# EthD family reductase: nanobody interface notes

Target, an EthD family reductase from Bacteria: MGNYTMVVFTSPVEGREDDYNDWYDNQHLGDVIAAAGFDRAERLRLTDIGTPTAGLHRYLALYQVETDDPESAWKGLLAAAGTDAMPMSDAIDLEKSSIGLFETITERRADR

Starting binder, a nanobody, with each chain numbered sequentially from its first residue: EVQLVESGGGLVQAGGSLRLSCVASGIDIIFDNMAWYRQPPGNERDWVATIFGNATFYADSVKGRFTVSRDNAKNTLYLQMNSLEPEDTATYYCWDKDDEIWGQGTLVTVSS

Backbone model:
Amino acid sequence: MGNYTMVVFTSPVEGREDDYNDWYDNQHLGDVIAAAGFDRAERLRLTDIGTPTAGLHRYLALYQVETDDPESAWKGLLAAAGTDAMPMSDAIDLEKSSIGLFETITERRADR
Amino acid sequence: EVQLVESGGGLVQAGGSLRLSCVASGIDIIFDNMAWYRQPPGNERDWVATIFGNATFYADSVKGRFTVSRDNAKNTLYLQMNSLEPEDTATYYCWDKDDEIWGQGTLVTVSS
């Protein structure tokens, strides 16, 4: 049993940012959770605070699950993508996307 | 050793059709993020089409004429090219984004 986070960097097609965000927020996030069995997800937008490393995507999605079978989550995602269970938008620039599944190896809290 | 080997290129008249194949060995490409690129003579390599899971994406210049597909049983990626134009003349490359492997290319020549 382990804790995993799927890390997904994506970008909108130029001129399609509103369509991309609407699809991602209102449909895609939930479809990925359902298809892969994730417990929760969040979308993040890169801030201009500090000096971000060049080449970072402006948008990131994090999906979290506690499981003894992380490969099943990955396979579930792939089997669903592009089906009625997970319709894909043409507003996402998939060529520029990056995706990886990470395992939590150390966790610390700020108190006590 | 992991290899991608393209085939199916050749000389075809404008308006004709070709089906390119990309056979993978040493890896299983089932649901991999795969793409076709092409390099016209004397030009840079251009993106043509992507398949991710069951989702497909196309460059505007080929949309409606080209279809990317995958046969999991044969570990093979296809590009069906219809209504070919002289501007489609190029060396076509198969690319597996997940493994970062390129094929050797297959030449397509479209005569007017």
């Amino acid at each position: 049993m382990g804790n995993y986070t799927m890390v997904v960097f994506t970008s909108p097609v130029e001129g399609r940012e509103d369509d991309y965000n609407d699809w991602y927020d209102n449909q895609h996030l939930g479809d990925v959770i359902a298809a892969a069995g994730f417990d929760r997800a969040e979308r993040l937008r890169l801030t201009d605070i500090g000096t971000p490393t060049a080449g970072l995507h402006r948008y990131l999605a994090l999906y979290q699950v506690e499981t003894d079978d992380p490969e099943s989550a990955w396979k579930g995602l792939l089997a669903a993508a592009g089906t009625d269970a997970m319709p894909m938008s043409d507003a996402i620039d998939l060529e520029k996307s990056s995706i990886g599944l990470f395992e939590t190896i150390t966790e610390r809290r700020a108190d006590r | 050793e992991v290899q991608l080997v393209e085939s199916g290129g050749g000389l075809v008249q404008a308006g004709g059709s070709l089906r390119l194949s990309c056979v993978a060995s040493g890896i299983d490409i089932i649901f991999d993020n795969m793409a076709w690129y092409r390099q016209p003579p004397g030009n840079e390599r251009d993106w043509v089409a992507t398949i991710f899971g069951n989702a497909t994406f196309y460059a505007d210049s080929v949309k409606g004429r080209f279809t990317v597909s995958r046969d999991n049983a044969k570990n093979t990626l296809y590009l069906q090219m219809n209504s070919l134009e002289p501007e489609d003349t190029a060396t076509y490359y198969c690319w597996d984004k997940d493994d970062e492997i390129w094929g050797q290319g297959t030449l397509v020549t479209v005569s007017s």

The structures and the binding effects below are both computed, so they are best read as reasonable guesses from a prediction model, not as measurements.

## CDR1 and CDR2 beside L78

With the starting design as the baseline, G to S at position 53 is predicted to lower affinity for the target. Position 53 is in the binder's CDR2, where G53 makes only slight contact with the target's L78 and A81. The model does not place S53 with any confidence, so its new contacts are unknown. A likely reason for the drop is that serine adds a polar side chain where the glycine had none, next to two nonpolar target residues. The baseline keeps G53.

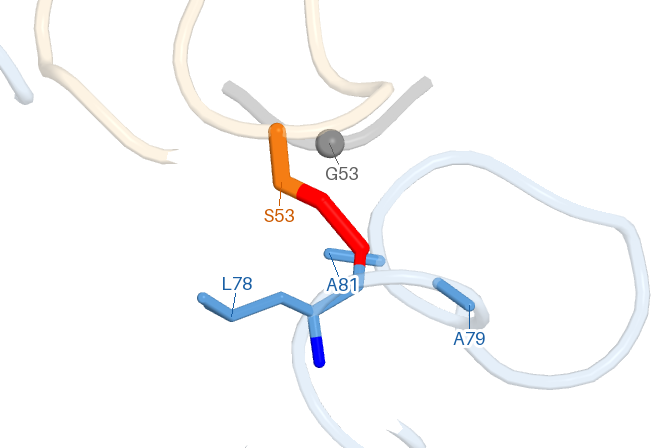
Close-up of G53S near the target's L78, A79 and A81, with the old side chain in gray, the new one in orange and the target's residues in blue. The close-ups each come from a single predicted structure, whose polar contacts are dashed; only those that persist from model to model count as bonds in the text.

The next variant pairs F to G at position 31 with G to K at position 53. It is evaluated for its effect on binding to the target, and the predicted call is unfavorable. In the baseline, F31 in CDR1 packs against the target's L78, while G53 lies lightly against L78 and A81. Neither replacement gets a reliable position in the model. Lysine brings length and a positive charge to a nonpolar spot, which probably does not help, but the glycine at 31 changes at the same time and the two effects cannot be separated. Neither edit is kept.

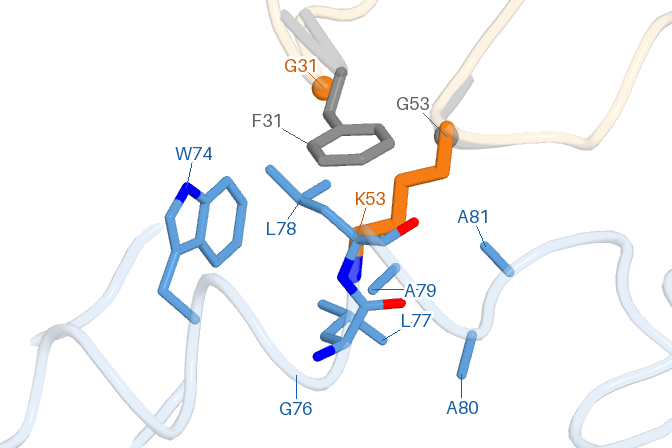
Close-up of F31G and G53K, laid onto the earlier design's pose, near the target's W74, L77, L78 and A81.

Once F to I is made at position 31, the binder is predicted to grip the target more tightly than the baseline does. F31 packs on the target's L78, whereas I31 has no steady target contact of its own. The gains appear at its neighbors: the binder's D32 now packs on L78, and F52 in CDR2 adds W74 and L77 to its contacts. Perhaps the smaller side chain leaves room for these neighbors to settle closer. I31 joins the baseline.

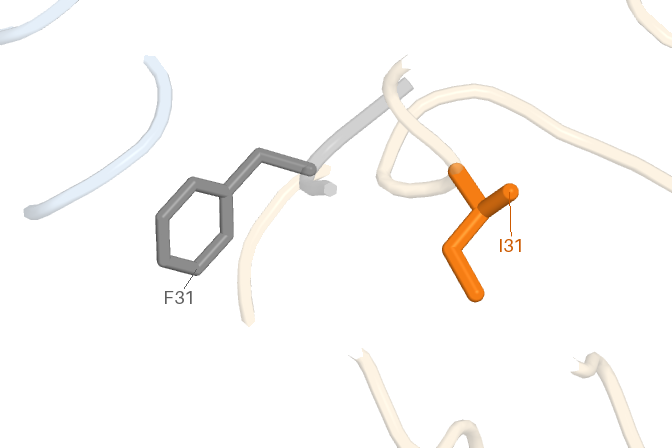
Close-up of F31I, with the old binder laid onto the new pose and no target residue close enough to be drawn.

With the I31 design as the baseline, T to N at position 50 together with F to L at position 52 is predicted to lower affinity for the target by a wide margin. Both positions are in CDR2. T50 just reaches the target's L94, while F52 packs across W74, L77, L78, A81 and L94. The model is unsure where either new side chain goes. Leucine is nonpolar but lacks the broad aromatic ring, so it may cover this patch less well. T50N could also contribute, and nothing here isolates it. The baseline keeps T50 and F52.

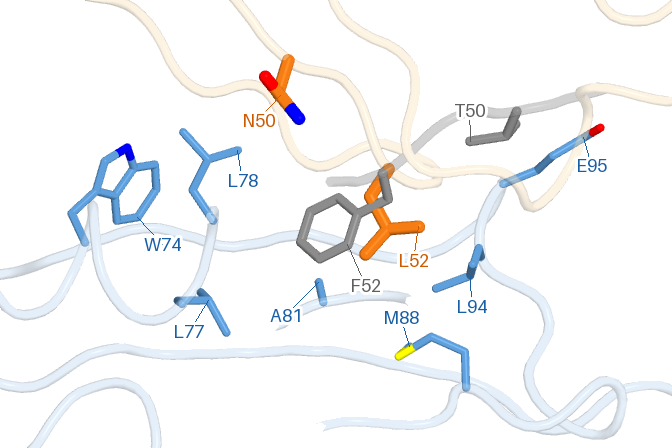
Close-up of T50N and F52L near the target's W74, L77, L78, A81, L94 and E95.

## The CDR2 turn at A81 and M88

G to S at position 53 returns, this time with A to G at position 55. The pair is evaluated for its effect on binding to the target, and the predicted call is strongly unfavorable. A55 shares a backbone-to-backbone hydrogen bond with the target's A81 and packs on M88. In the variant, neither S53 nor G55 is placed dependably. Glycine has no side chain to offer M88 and makes the backbone more flexible, which may weaken this turn. G53S is already predicted to be harmful alone in the starting design, so the blame is shared at best. Both edits are dropped.

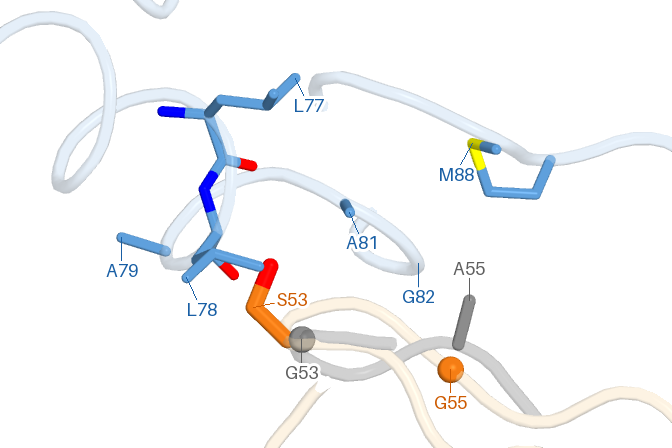
Close-up of G53S and A55G, laid onto the earlier design's pose, near the target's L78, A81, G82 and M88.

Once N to Y is made at position 54, the binder is predicted to grip the target more loosely than the baseline does. The N54 side chain hydrogen-bonds to the backbone of the target's A79 and A81, its own backbone bonds with A81, and it packs on G82 and T83. Y54 keeps the backbone bond with A81 and packs on A79 and T83, but the side-chain hydrogen bonds are gone. The binder's D32 also loses its packing on L78. In this baseline, the tyrosine's added surface probably does not repay those losses. N54 stays.

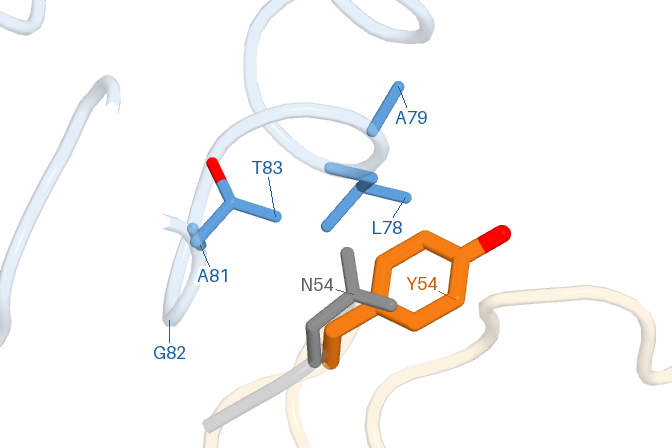
Close-up of N54Y near the target's L78, A79, A81, G82 and T83.

Against the same baseline, D to E at position 32 combined with A to V at position 55 is predicted to lower affinity for the target, and the drop is large. D32 in CDR1 packs on the target's L78, and A55 in CDR2 has its backbone bond with A81 and its packing on M88. The model commits to no position for E32 or V55. Valine is bulkier than alanine and may crowd a spot where the chains run close together. The longer glutamate could matter too, and the pair does not say which edit costs more. Neither is carried forward.

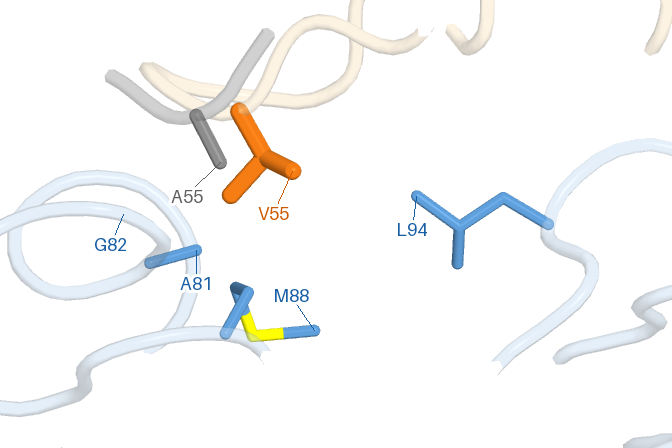
Close-up of A55V near the target's A81, G82, M88 and L94.

## CDR2 at the S89 to L94 loop

F to Y at position 57 is evaluated for its effect on binding to the target, and the predicted call is neutral. F57 packs on the target's M88, I92 and L94. Y57 keeps I92 and L94, gives up M88, and gains contact with S89, including a hydrogen bond from its side chain to the S89 backbone. The new polar contact and the lost packing may roughly cancel in this baseline. The edit is not adopted, and F57 remains.

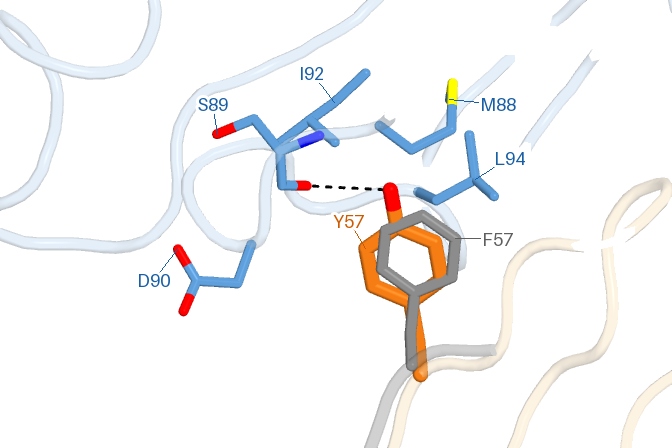
Close-up of F57Y near the target's M88, S89, D90, I92 and L94.

## CDR1 near W74 and K75, with CDR2

Once I to Y at position 31, D to S at position 32 and N to Y at position 54 are made together, the binder is predicted to grip the target more tightly than the baseline does. I31 had no steady contact, but Y31 makes a backbone hydrogen bond to the target's W74 and packs on K75. S32 only grazes L78, where D32 had packed. Y54 trades its side-chain hydrogen bonds for packing on A79, G82 and T83, and keeps the backbone bond with A81. N54Y alone is predicted to hurt this same baseline, so the benefit seems to depend on the company it keeps. Y31, S32 and Y54 all enter the baseline.

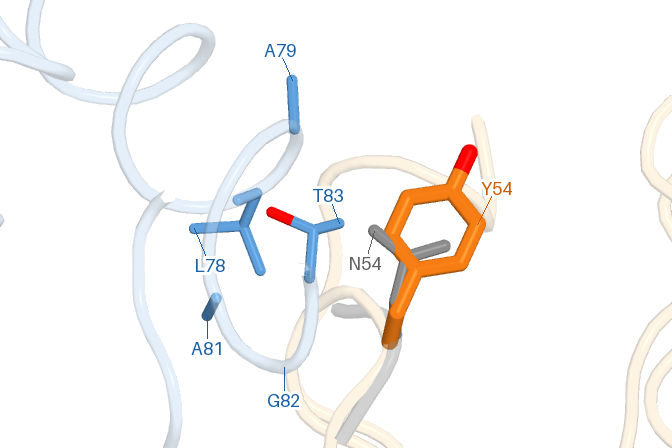
Close-up of N54Y near the target's L78, A79, A81, G82 and T83.

With that design as the baseline, Y to V at position 31, F to L at position 57 and K to D at position 97 are together predicted to lower affinity for the target by a large amount. Y31 holds W74 and K75, and F57 packs on M88, I92 and L94. In CDR3, the K97 side chain hydrogen-bonds to the backbone of the target's E95 and S97. None of the three new residues is modelled with assurance. Aspartate is shorter than lysine and negatively charged, so it is likely to be a poor neighbor for the acidic E95. How the loss divides among the three edits is unknown, and all are discarded.

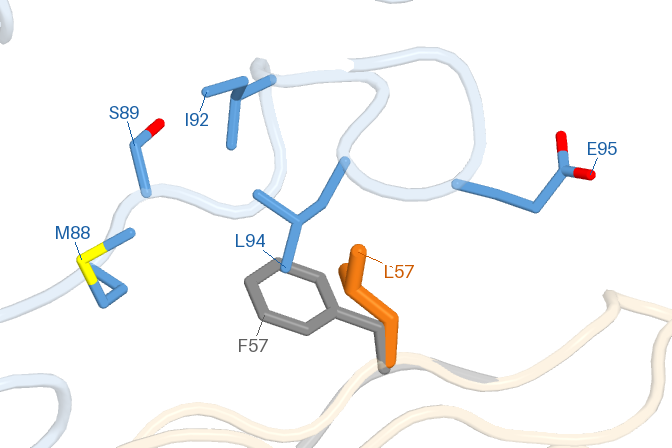
Close-up of F57L, laid onto the earlier design's pose, near the target's M88, S89, I92, L94 and E95.

Y to L at position 31 with Y to G at position 54 is evaluated for its effect on binding to the target, and the predicted call is strongly unfavorable. In the baseline, Y31 meets W74 and K75, while Y54 covers A79, G82 and T83 and bonds through its backbone with A81. Positions for L31 and G54 are both uncertain. Glycine removes the whole side chain that covers those loop residues, a plausible source of much of the loss, though L31 may add to it. Both tyrosines stay.

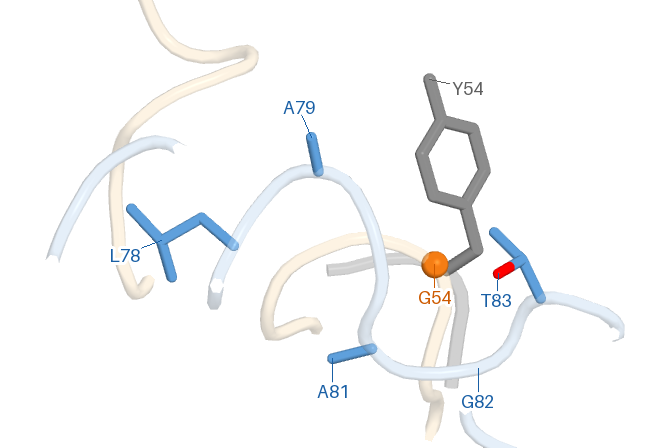
Close-up of Y54G near the target's L78, A79, A81, G82 and T83.

## CDR2 positions 52 and 54

Once F to H is made at position 52, the binder is predicted to grip the target much more loosely than the baseline does. F52 packs on the target's L77, L78, A81 and L94, all nonpolar. H52 has no trustworthy placement. Histidine is also a ring, but a polar one, and it probably pays a price for being buried among these side chains. This is a single edit, so the predicted loss belongs to position 52 alone. F52 stays.

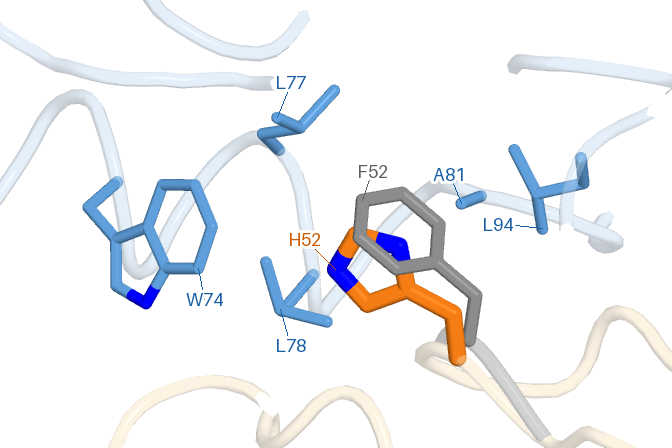
Close-up of F52H, laid onto the earlier design's pose, near the target's W74, L77, L78, A81 and L94.

With the baseline unchanged, Y to F at position 54 is predicted to lower affinity for the target substantially. Y54 packs on A79, G82 and T83 and shares the backbone hydrogen bond with A81. The model cannot settle where F54 goes. The two side chains differ only by tyrosine's hydroxyl, so that polar group appears to matter, yet it has no target hydrogen bond in the baseline model. The contacts therefore do not explain the size of the drop. Y54 stays.

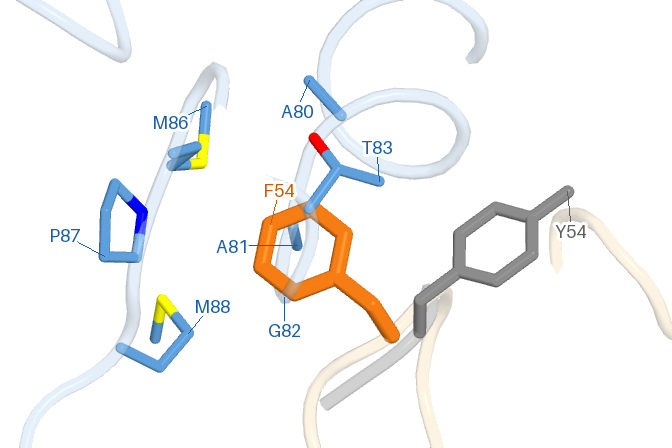
Close-up of Y54F, laid onto the earlier design's pose, near the target's A81, G82, T83 and M88.

## CDR1 position 31 and CDR2 position 57

Y to P at position 31 plus F to Y at position 57 is evaluated for its effect on binding to the target, and the predicted call is strongly unfavorable. Y31 has its backbone bond to W74 and its packing on K75, and F57 packs on M88, I92 and L94. Neither P31 nor Y57 is confidently positioned. Proline restricts the backbone and has no aromatic ring, so it may be unable to replace what Y31 does. F57Y is predicted to be neutral in an earlier baseline, which casts more suspicion on proline without proving it. The baseline is unchanged.

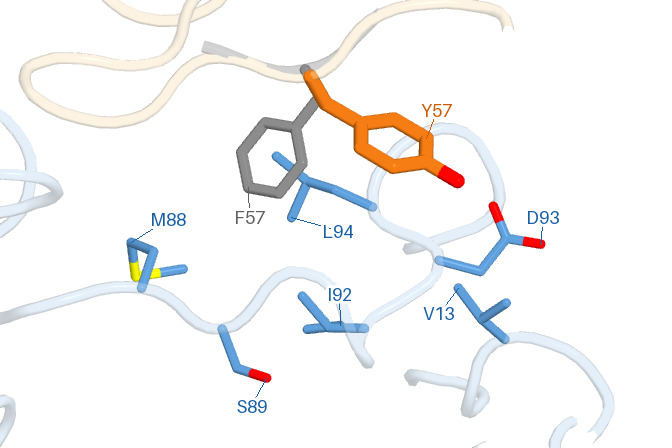
Close-up of Y31P and F57Y, laid onto the earlier design's pose, near the target's M88, S89, I92 and L94.

Once F to Y is made at position 57 by itself, the binder is predicted to grip the target more tightly than the baseline does. The Y57 side chain hydrogen-bonds to the S89 backbone and still packs on I92 and L94. Contact with M88 is lost, and so is the backbone hydrogen bond between the binder's A55 and the target's A81. The polar reach to S89 probably outweighs those losses here. Why the same edit only breaks even before Y31, S32 and Y54 are present is not clear from the contacts. Y57 enters the baseline.

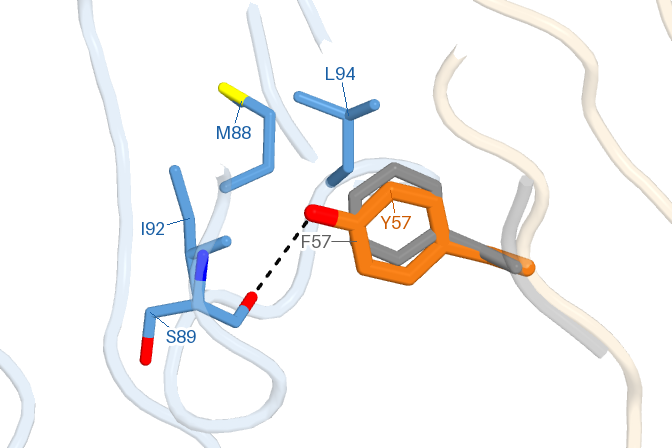
Close-up of F57Y near the target's M88, S89, I92 and L94.

With Y57 now in the baseline, Y to Q at position 31 is predicted to lower affinity for the target, again by a wide margin. Yet Q31 shows the same contacts as Y31: a backbone hydrogen bond to W74 and packing on K75. The contacts alone do not account for the result. Glutamine lacks the aromatic ring, so the quality of the packing on K75 may differ even though the partner is the same. Y31 stays.

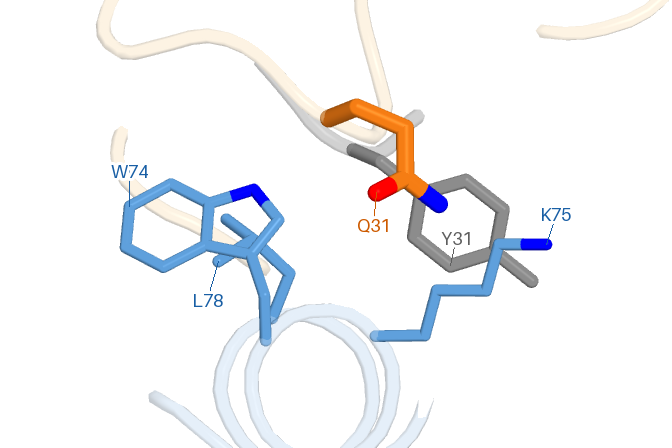
Close-up of Y31Q near the target's W74, K75 and L78.

## CDR1 position 29 and CDR3 position 100

I to L at position 29 and E to G at position 100 are evaluated together for their effect on binding to the target, and the predicted call is favorable. Position 29 is in CDR1 and position 100 in CDR3. Neither residue has a steady target contact before or after the change, so the interface offers no explanation. Any effect would have to be indirect, and neither edit can be credited separately. L29 and G100 are both carried forward.

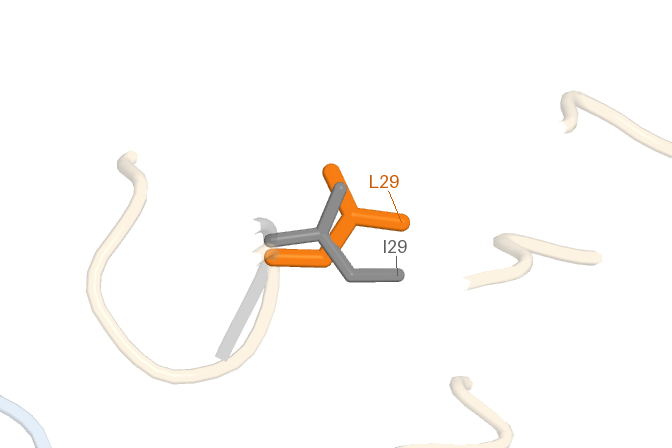
Close-up of I29L, with no target residue close enough to be drawn.

## The resulting design

The best design overall is this one, with L29, Y31, S32, Y54, Y57 and G100 in place of the starting residues. It is predicted to bind far better than the starting design, and its modelled interface is confident.

Final binder: EVQLVESGGGLVQAGGSLRLSCVASGIDLIYSNMAWYRQPPGNERDWVATIFGYATYYADSVKGRFTVSRDNAKNTLYLQMNSLEPEDTATYYCWDKDDGIWGQGTLVTVSS

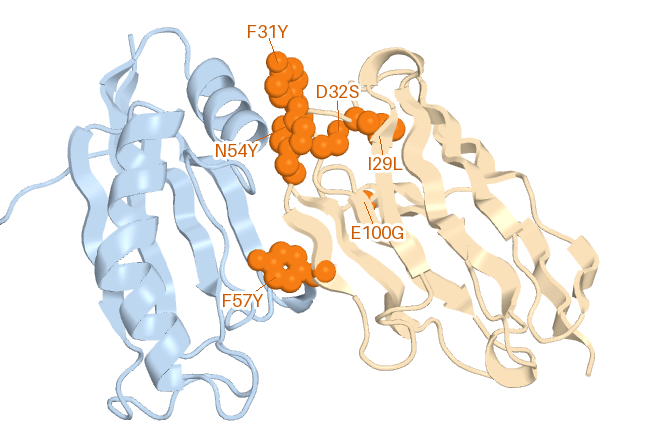
The whole final complex, with the target in pale blue, the binder in pale orange and the side chains that differ from the start as orange spheres.

## What this target wants from a binder

The predictions favor a CDR2 that does most of the work. Position 52 sits over the nonpolar patch of L77, L78, A81 and L94 and calls for a large, nonpolar aromatic: histidine is predicted to fail there alone, and leucine fails in company with T50N. Position 54 favors tyrosine once Y31 and S32 are present, with its hydroxyl intact. Asparagine serves better in the earlier setting. Position 57 suits tyrosine, which can pack on I92 and L94 while its side chain reaches the S89 backbone, though its advantage depends on the rest of the design.

The tight turn between these residues favors small side chains. Every variant that replaces G53 is predicted to be worse, one of them with serine as the only edit. A55 also looks best left alone, since both glycine and valine accompany large losses, although always with a second edit.

In CDR1, position 31 favors tyrosine beside W74 and K75. Glutamine is predicted to be much worse there, and valine, leucine and proline all appear in variants that fail badly. Isoleucine is a useful step up from phenylalanine, but the design with tyrosine goes further.

Around E95, the final model has hydrogen bonds from Y37 and T50, packing from W47, and K97 reaching the backbone of E95 and S97. Keeping K97 and avoiding a negative charge there is sensible, but its replacement is never tried alone, and Y37 and W47 are not varied at all. Overall, the things to avoid are polar groups against the leucine patch, bulk or charge at position 53, and the loss of the aromatic rings at positions 31 and 52.